Target, a bacterial Cache 3/Cache 2 fusion domain-containing protein: MASLKSKTEKLGAAKIEGEDMVVGKSVPALYFGTKKMNNNYAVVDEVKNEVSSTATLFVKSGEDFVRVATNVQKDDGSRAIGTVLDPQGKAVAAIRSDKSYYGEANILGKPYVTGYEPIRDLSGKVIGIYYVGYAKTQ

Starting binder, a helical minibinder of 83 residues: SAEDERELEAIKDEFNEAVRQDAPSAAFQRVRDKFDRLARRVRAEGNDPQLYKIVLFFLGFAEEMVEEAREEERRARRRRRRQ

The predicted pose of the binder on its target:
Amino acid sequence: MASLKSKTEKLGAAKIEGEDMVVGKSVPALYFGTKKMNNNYAVVDEVKNEVSSTATLFVKSGEDFVRVATNVQKDDGSRAIGTVLDPQGKAVAAIRSDKSYYGEANILGKPYVTGYEPIRDLSGKVIGIYYVGYAKTQ
Amino acid sequence: SAEDERELEAIKDEFNEAVRQDAPSAAFQRVRDKFDRLARRVRAEGNDPQLYKIVLFFLGFAEEMVEEAREEERRARRRRRRQ
């Protein structure tokens, strides 16, 4: 978590500015300073290279949170961008209550140890989610 | 070193089991202290800055799980008082 937050926070303040396409879906565009995070994998891949963790940035889109940058892979090896955080899960419930969630979660049908923390703009409004985690070995 | 990496994997196995069992805060505290000691040793050796960052990542996870377990224990005490 600290690695992901540090790498984004050094770019500047978090904000939503306009919209962008993620896998054919128009969603709010997340920025840190002047850097747009939608479809930008530099930060999440740097986190993986440093600490071997999965990492994701979500953007709030309506009542859902959409993966706009991730190093989590689907079974075909492509990035799991454009998918939503489980609207029935403990993580989204915590985030909607302005809380973090640390614990187990299933991601694409596989068990992970996970941490989710809100991304806030300068007004304190939750505009997205930081995620880090790792797959549990069976 | 290979010894440090083996120790990291052993502590991770203990941590994963504690998460799976929804263990009490004391179990997460013990795991947290093991990650902290390993982090200090790897830092003192000074020859593997990437391993140090990896151990700090798990230390941070363990610290969050201590707090989660403490919160659940507080909630459980409140439920018992309502009888």

The site on the target combined a patch of β-strands, including Y102 to E104, V113 to G115 and V132 to Y134, with the neighboring helical residues N49, E50 and V51. The binder lay against it mainly through helix 3, from Q50 to M65, while N16 and V19 reached over from helix 1. All structures and effects described here were computed, with each effect judged from a model of the interface, and none was measured. Every mutation was made in the binder, and each variant was compared with the parent, meaning the best design up to that point.

The first variant was N16A. In helix 1 of the starting binder, N16 hydrogen-bonded to target Y134 and also rested against it. Predicted affinity decreased sharply, and the variant was discarded. The model could no longer place the binder with confidence, so there were no new contacts to inspect. Alanine has neither the reach nor the amide of asparagine, which suggests that this polar link helped hold helix 1 on the target.

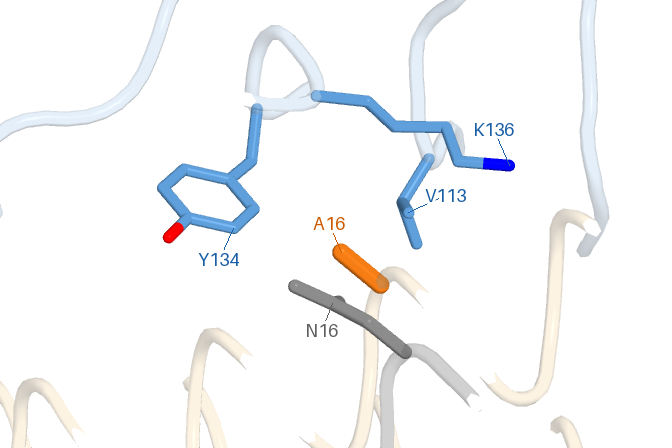
N16A near target V113, Y134 and K136, with the old side chain in gray, the new one in orange and the target's residues in blue. Only one of the repeated predictions is pictured each time, with dashes for its possible hydrogen bonds; a bond that most other predictions lack is treated as absent in the text.

F61Y+E64D altered two positions on helix 3. F61 sat in the middle of the strand patch, against target Y102, V113, T114, V132, G133 and Y134, while E64 touched Y102 and lay close to the like charge of target E117. The predicted effect was strongly negative, and no reliable binding mode emerged. Tyrosine would bring a hydroxyl into a mostly nonpolar setting, and aspartate would keep the charge while shortening the side chain and favoring the helix less. This pair alone could not show which mattered.

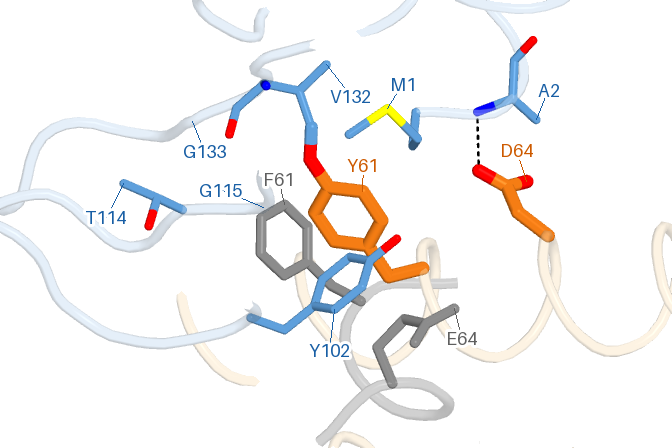
F61Y+E64D, shown with target residues including Y102, T114, G115, V132 and G133.

V19A shortened the helix 1 valine that leaned on target E104. Predicted affinity decreased, so valine stayed. The position of the binder became uncertain in this model too. Glutamate has a nonpolar stretch below its charged tip, and valine's branched side chain probably covered it in a way that a lone methyl group could not.

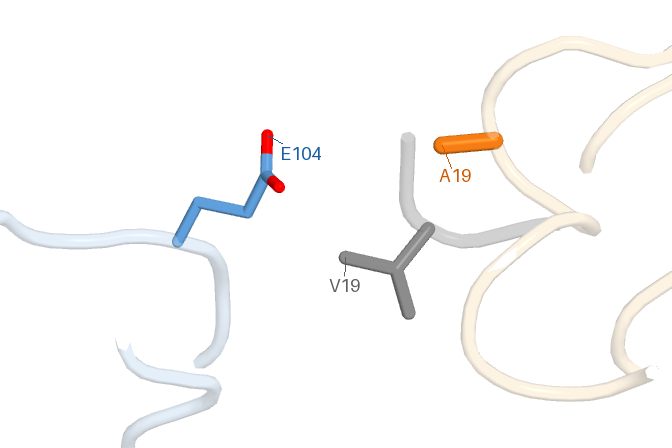
V19A beside target E104, with the variant laid onto the parent's pose.

V19T+I54F combined another substitution at that E104 contact with one at I54, the helix 3 residue that met target V51. The pair had a large negative predicted effect and gave no trustworthy complex. Threonine is shaped like valine but swaps a methyl for a hydroxyl, and phenylalanine needs much more room than isoleucine. Added polarity at one site or crowding at the other could have been responsible.

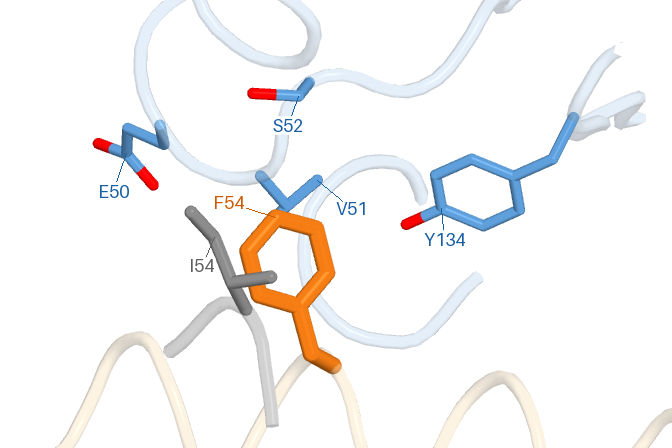
The I54F mutation of this pair, with target E50, V51, S52 and Y134.

In I54L+F58R, the residues replaced were one helical turn apart, I54 lying against target V51 and F58 against target Y134. There was a steep decrease in predicted affinity, and the docking was too uncertain to interpret. Arginine was the more drastic substitution, putting a flexible, charged chain where two aromatic residues had met. Leucine branches differently from isoleucine, however, and could not be cleared of blame without being tried alone.

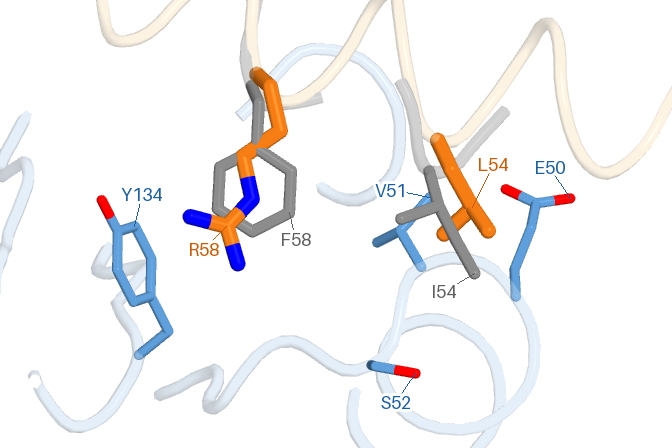
I54L+F58R, shown with target E50, V51, S52 and Y134.

I54V by itself removed one carbon from the side chain touching target V51. Predicted affinity was essentially unchanged, and the parent kept its isoleucine. In the model, valine still rested on V51. Both residues are hydrophobic and branch at the β-carbon, so the contact apparently did not depend on isoleucine's extra length.

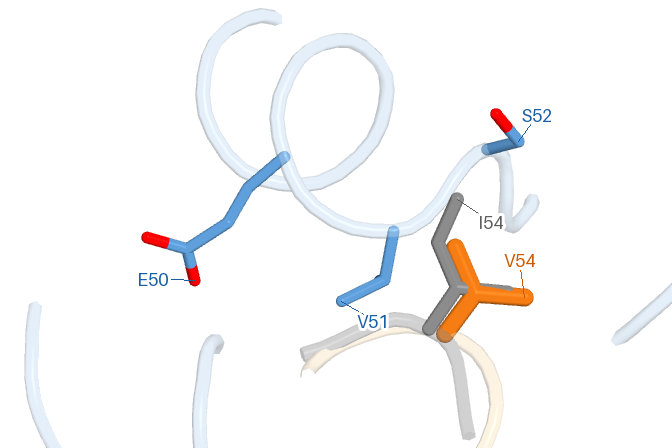
I54V next to target E50, V51 and S52.

I54N put a polar amide at the same contact with target V51. Here the predicted effect was heavily negative, with no dependable placement of the binder. Asparagine is not far from valine in size, so the contrast pointed toward chemistry. An amide pressed against a valine would give up water without gaining a hydrogen-bond partner, and asparagine is also a poor helix former.

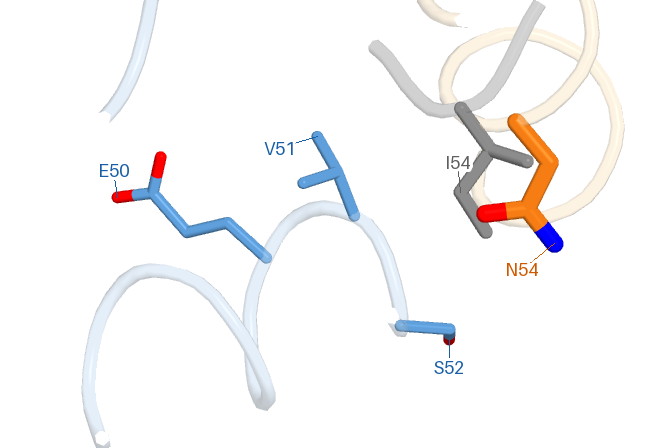
I54N next to target E50, V51 and S52.

F61Y+E64Q returned to the phenylalanine in the middle of the strand patch and to the glutamate beside target Y102 and E117. Predicted affinity decreased greatly, again without a well-defined complex. Glutamine keeps the length of glutamate and removes its charge, which might have eased repulsion from E117, but any such benefit was invisible. Two different replacements for E64 had now fared alike, casting suspicion on the tyrosine they shared.

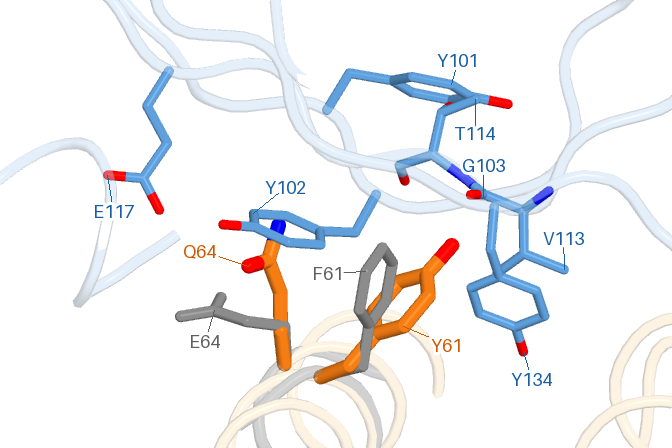
F61Y+E64Q laid onto the parent's pose, with target residues including Y102, V113, T114, E117 and Y134.

F61W enlarged the ring that lay among target Y102, V113, V132, Y134 and their neighbors, leaving everything else alone. The predicted effect was large and negative, and the model did not settle on a convincing arrangement. Being aromatic was evidently not enough at this position. The wider indole may have been too big for the space, lifting helix 3 away from its other contacts.

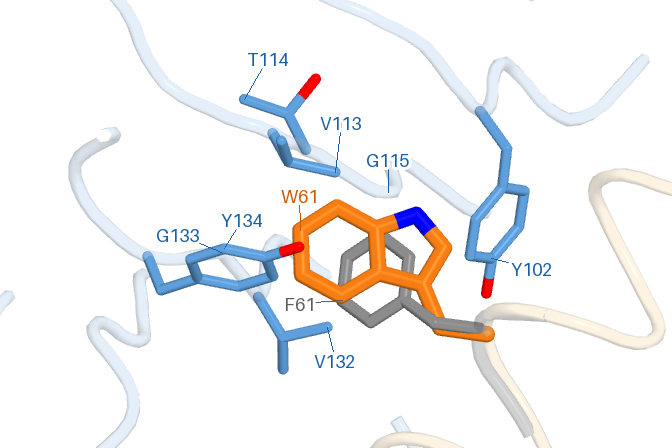
F61W laid onto the parent's pose, among target Y102, V113, T114, G115, V132, G133 and Y134.

E68Q exchanged an acid for an amide farther along helix 3, where E68 had only grazed target Y102. Predicted affinity increased greatly, and this variant became the parent. Q68 lay against Y102 and formed a hydrogen bond to its backbone, although binder M65 lost contact with target G103. Glutamine can donate a hydrogen bond as well as accept one, whereas a charged glutamate can only accept, and a neutral group is cheaper to strip of water. Those differences probably let a side chain of the same length make use of the target's exposed backbone.

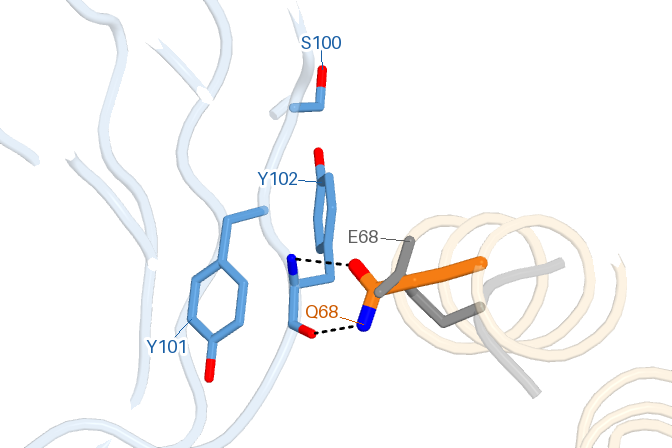
E68Q alongside target S100, Y101 and Y102.

F61Y was then made alone on the Q68 parent, in which F61 touched target G115 in addition to its earlier partners. Predicted affinity decreased drastically, and the binder had no credible position on the target. A single added hydroxyl was therefore sufficient, perhaps because it had neither room nor a good partner there. This made F61Y a likely explanation for both earlier pairs containing it, and left the individual effects of E64D and E64Q unknown.

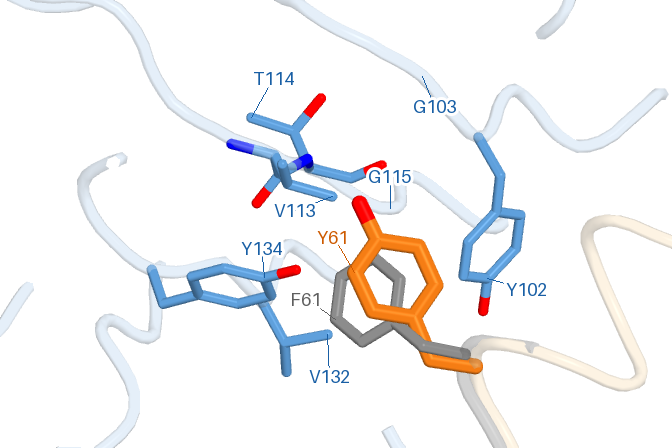
F61Y laid onto the parent's pose, with target Y102, G103, V113, T114, G115, V132 and Y134.

F61K replaced the same ring, bedded between target Y102 and Y134, with a flexible, positively charged chain. The predicted effect was again strongly negative, and the modelled complex was unreliable. Lysine would lose the flat packing surface and bring a charge in among valines and tyrosines. Together with the tyrosine and tryptophan results, this suggested a site selective for both size and nonpolar character.

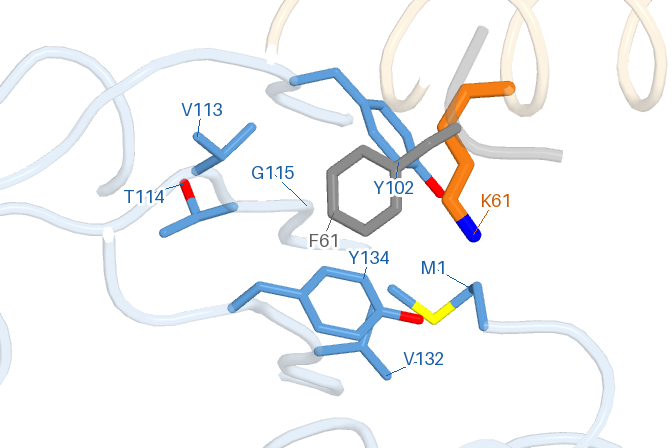
F61K with target residues including Y102, V113, T114, G115, V132 and Y134.

K53R swapped one basic residue for another on helix 3, where K53 lay along target E50 and formed a salt bridge with it. Predicted affinity decreased, and lysine was retained. Arginine still touched E50, but the salt bridge was gone. Its longer side chain and flat guanidinium group seemingly could not present the charge in the right place, so preserving charge did not preserve the interaction.

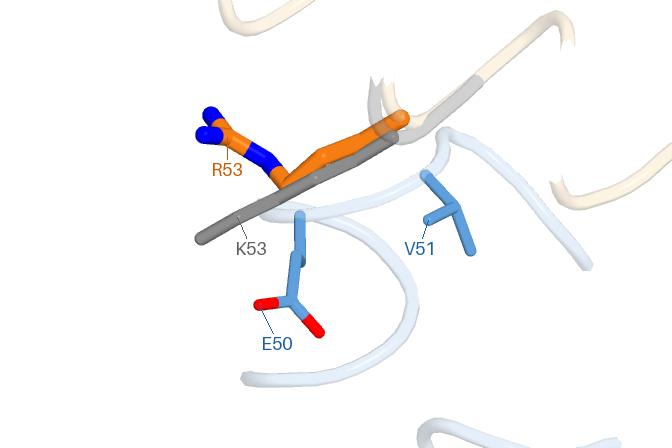
K53R beside target E50 and V51.

I54W+F58I made the residue on target V51 larger and the residue on target Y134 smaller. A large decrease in predicted affinity followed, with no clear binding mode. Both positions remained hydrophobic, so shape was the more probable problem. Tryptophan may have crowded the target helix, or isoleucine may have been a poor stand-in for a ring against Y134, and the two could not be separated.

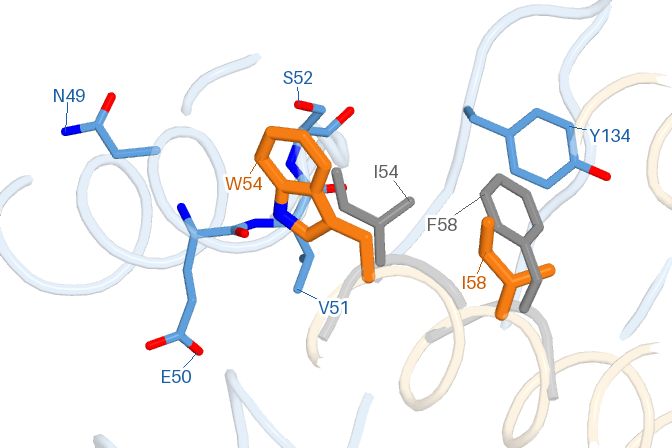
I54W+F58I laid onto the parent's pose, with target N49, E50, V51, S52 and Y134.

E9Q+M65F paired a helix 1 position that had no consistent contact with the target and a helix 3 methionine that touched target Y102. The predicted effect was positive, and both mutations were carried into the new parent. Q9 remained out of steady contact, while F65 met target Y102, G103 and V113. Some contacts disappeared elsewhere, as binder V19 left target G103 and binder F61 left target G115 and G133. A rigid ring covering more of the strand surface was a plausible source of the gain, particularly over glycine, which leaves room for a flat side chain. Neither mutation was tried alone, though, so that remained an inference.

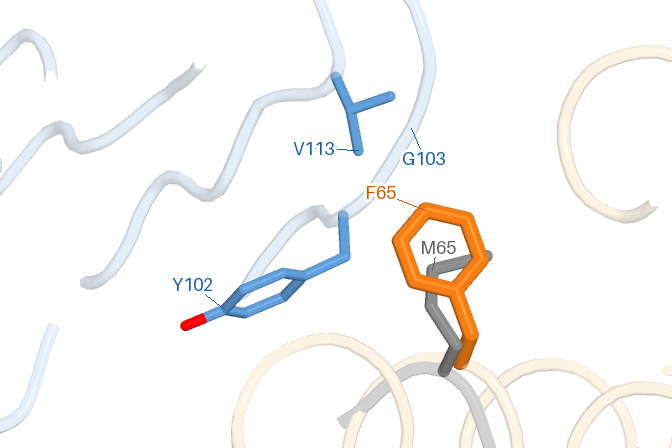
The M65F mutation of this pair, with target Y102, G103 and V113.

V19A was repeated on this parent, where V19 still leaned on target E104. Predicted affinity decreased, and the mutation was dropped. This time the model was clear enough to show that A19 hardly reached E104. Binder N16 also lost a contact with target K136, and binder F57 lost one with target Y134, hinting that the valine helped seat the surrounding interface as well as making its own contact.

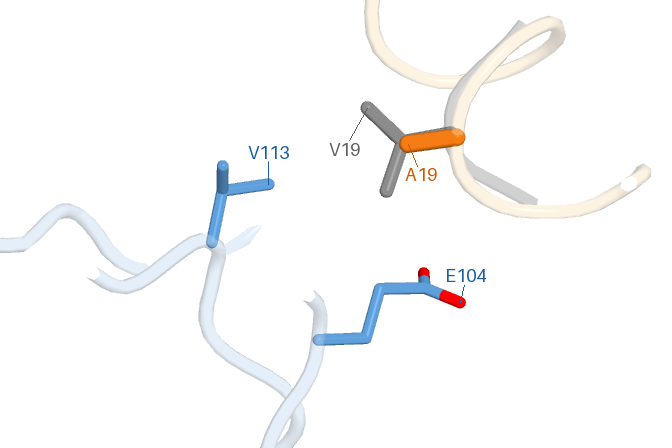
V19A near target E104 and V113.

A62T+E64G changed two helix 3 residues, of which A62 had no regular target partner and E64 lay against target Y102 near the like-charged E117. The predicted effect was negative, leaving the parent in place. T62 made no steady contact either, and G64 only brushed Y102. Binder F15 gained a contact with target V113, but the N16 contact with target K136 and the F57 contact with target Y134 were lost. Any relief of charge repulsion was apparently outweighed by the missing packing, or by glycine and threonine both being less suited to a helix than the residues they replaced.

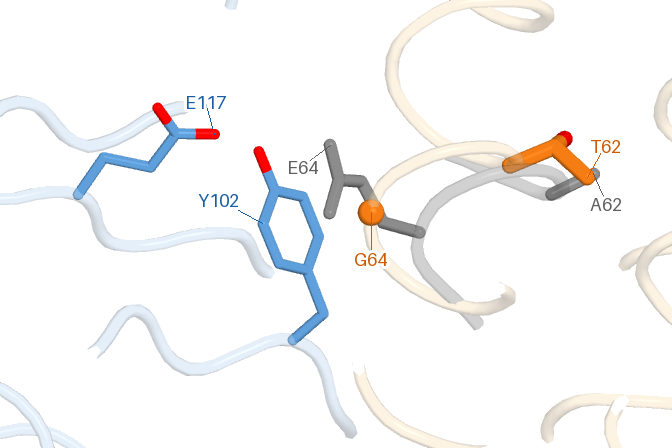
A62T+E64G, shown with target Y102 and E117.

E3A+Q50K involved E3, a helix 1 residue with no lasting target contact, and Q50, which hydrogen-bonded from helix 3 to the backbone of target N49. The predicted effect was about neutral, and neither mutation was kept. A3 likewise made no steady contact, while K50 lost the hydrogen bond and only skimmed target N49, E50 and S52. The contacts did not explain why that loss cost so little. The bond may have been worth little, or the more positive charge may have compensated near the target's acidic E50.

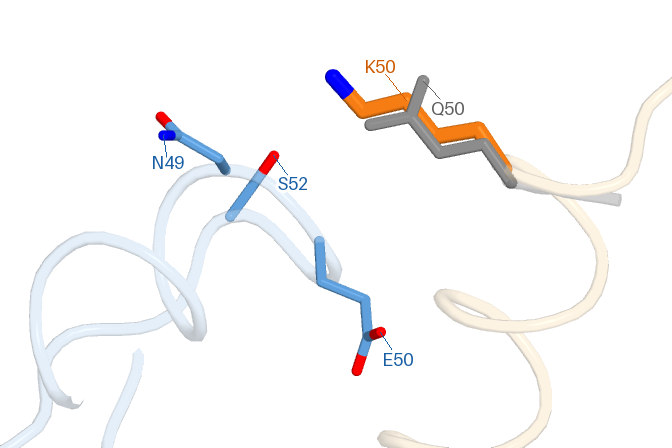
The Q50K mutation of this pair, with target N49, E50 and S52.

The best design overall was E9Q+M65F+E68Q, with a confidently modelled interface and a large increase in predicted affinity over the start: SAEDERELQAIKDEFNEAVRQDAPSAAFQRVRDKFDRLARRVRAEGNDPQLYKIVLFFLGFAEEFVEQAREEERRARRRRRRQ

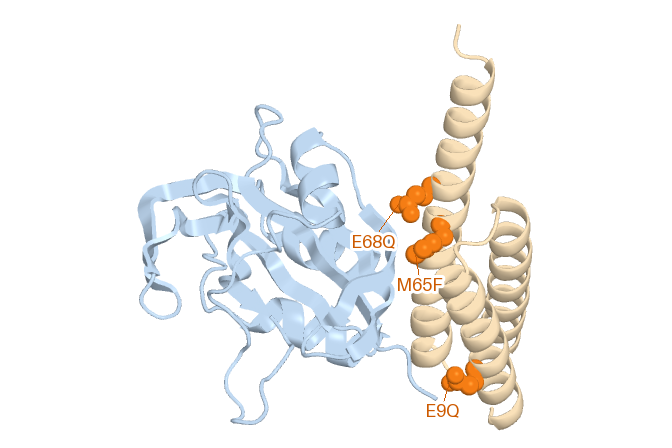
The whole final complex, with the target in pale blue, the binder in pale orange and the side chains that differ from the start as orange spheres.

Against this target, the predictions favored a nonpolar helix face centered on phenylalanine at binder position 61, between target Y102, V113, V132 and Y134. Around it, binder F57 covered target V51, S53, V132 and Y134, binder F58 and F15 met Y134, and binder F65 extended the face over G103 and V113, although none of these was tested singly. Position 54 suited a compact, branched hydrophobe, isoleucine or valine, against target V51, and position 19 did better with valine than alanine against target E104.

At the rim, the models preferred precisely placed polar groups: glutamine at binder position 68 for the backbone of target Y102, asparagine at 16 for target Y134, and lysine over arginine at 53 for target E50. Position 50 appeared more forgiving, and the glutamate at 64 was tolerated despite nearby target E117. The changes to avoid, by these predictions, were a hydroxyl, extra bulk or a charge at 61, a polar amide at 54, trimming 16 or 19 to alanine, and an acid at 68. On the weaker evidence of paired mutations, the predictions also disfavored large rings at 54, giving up the ring at 58, and glycine at 64.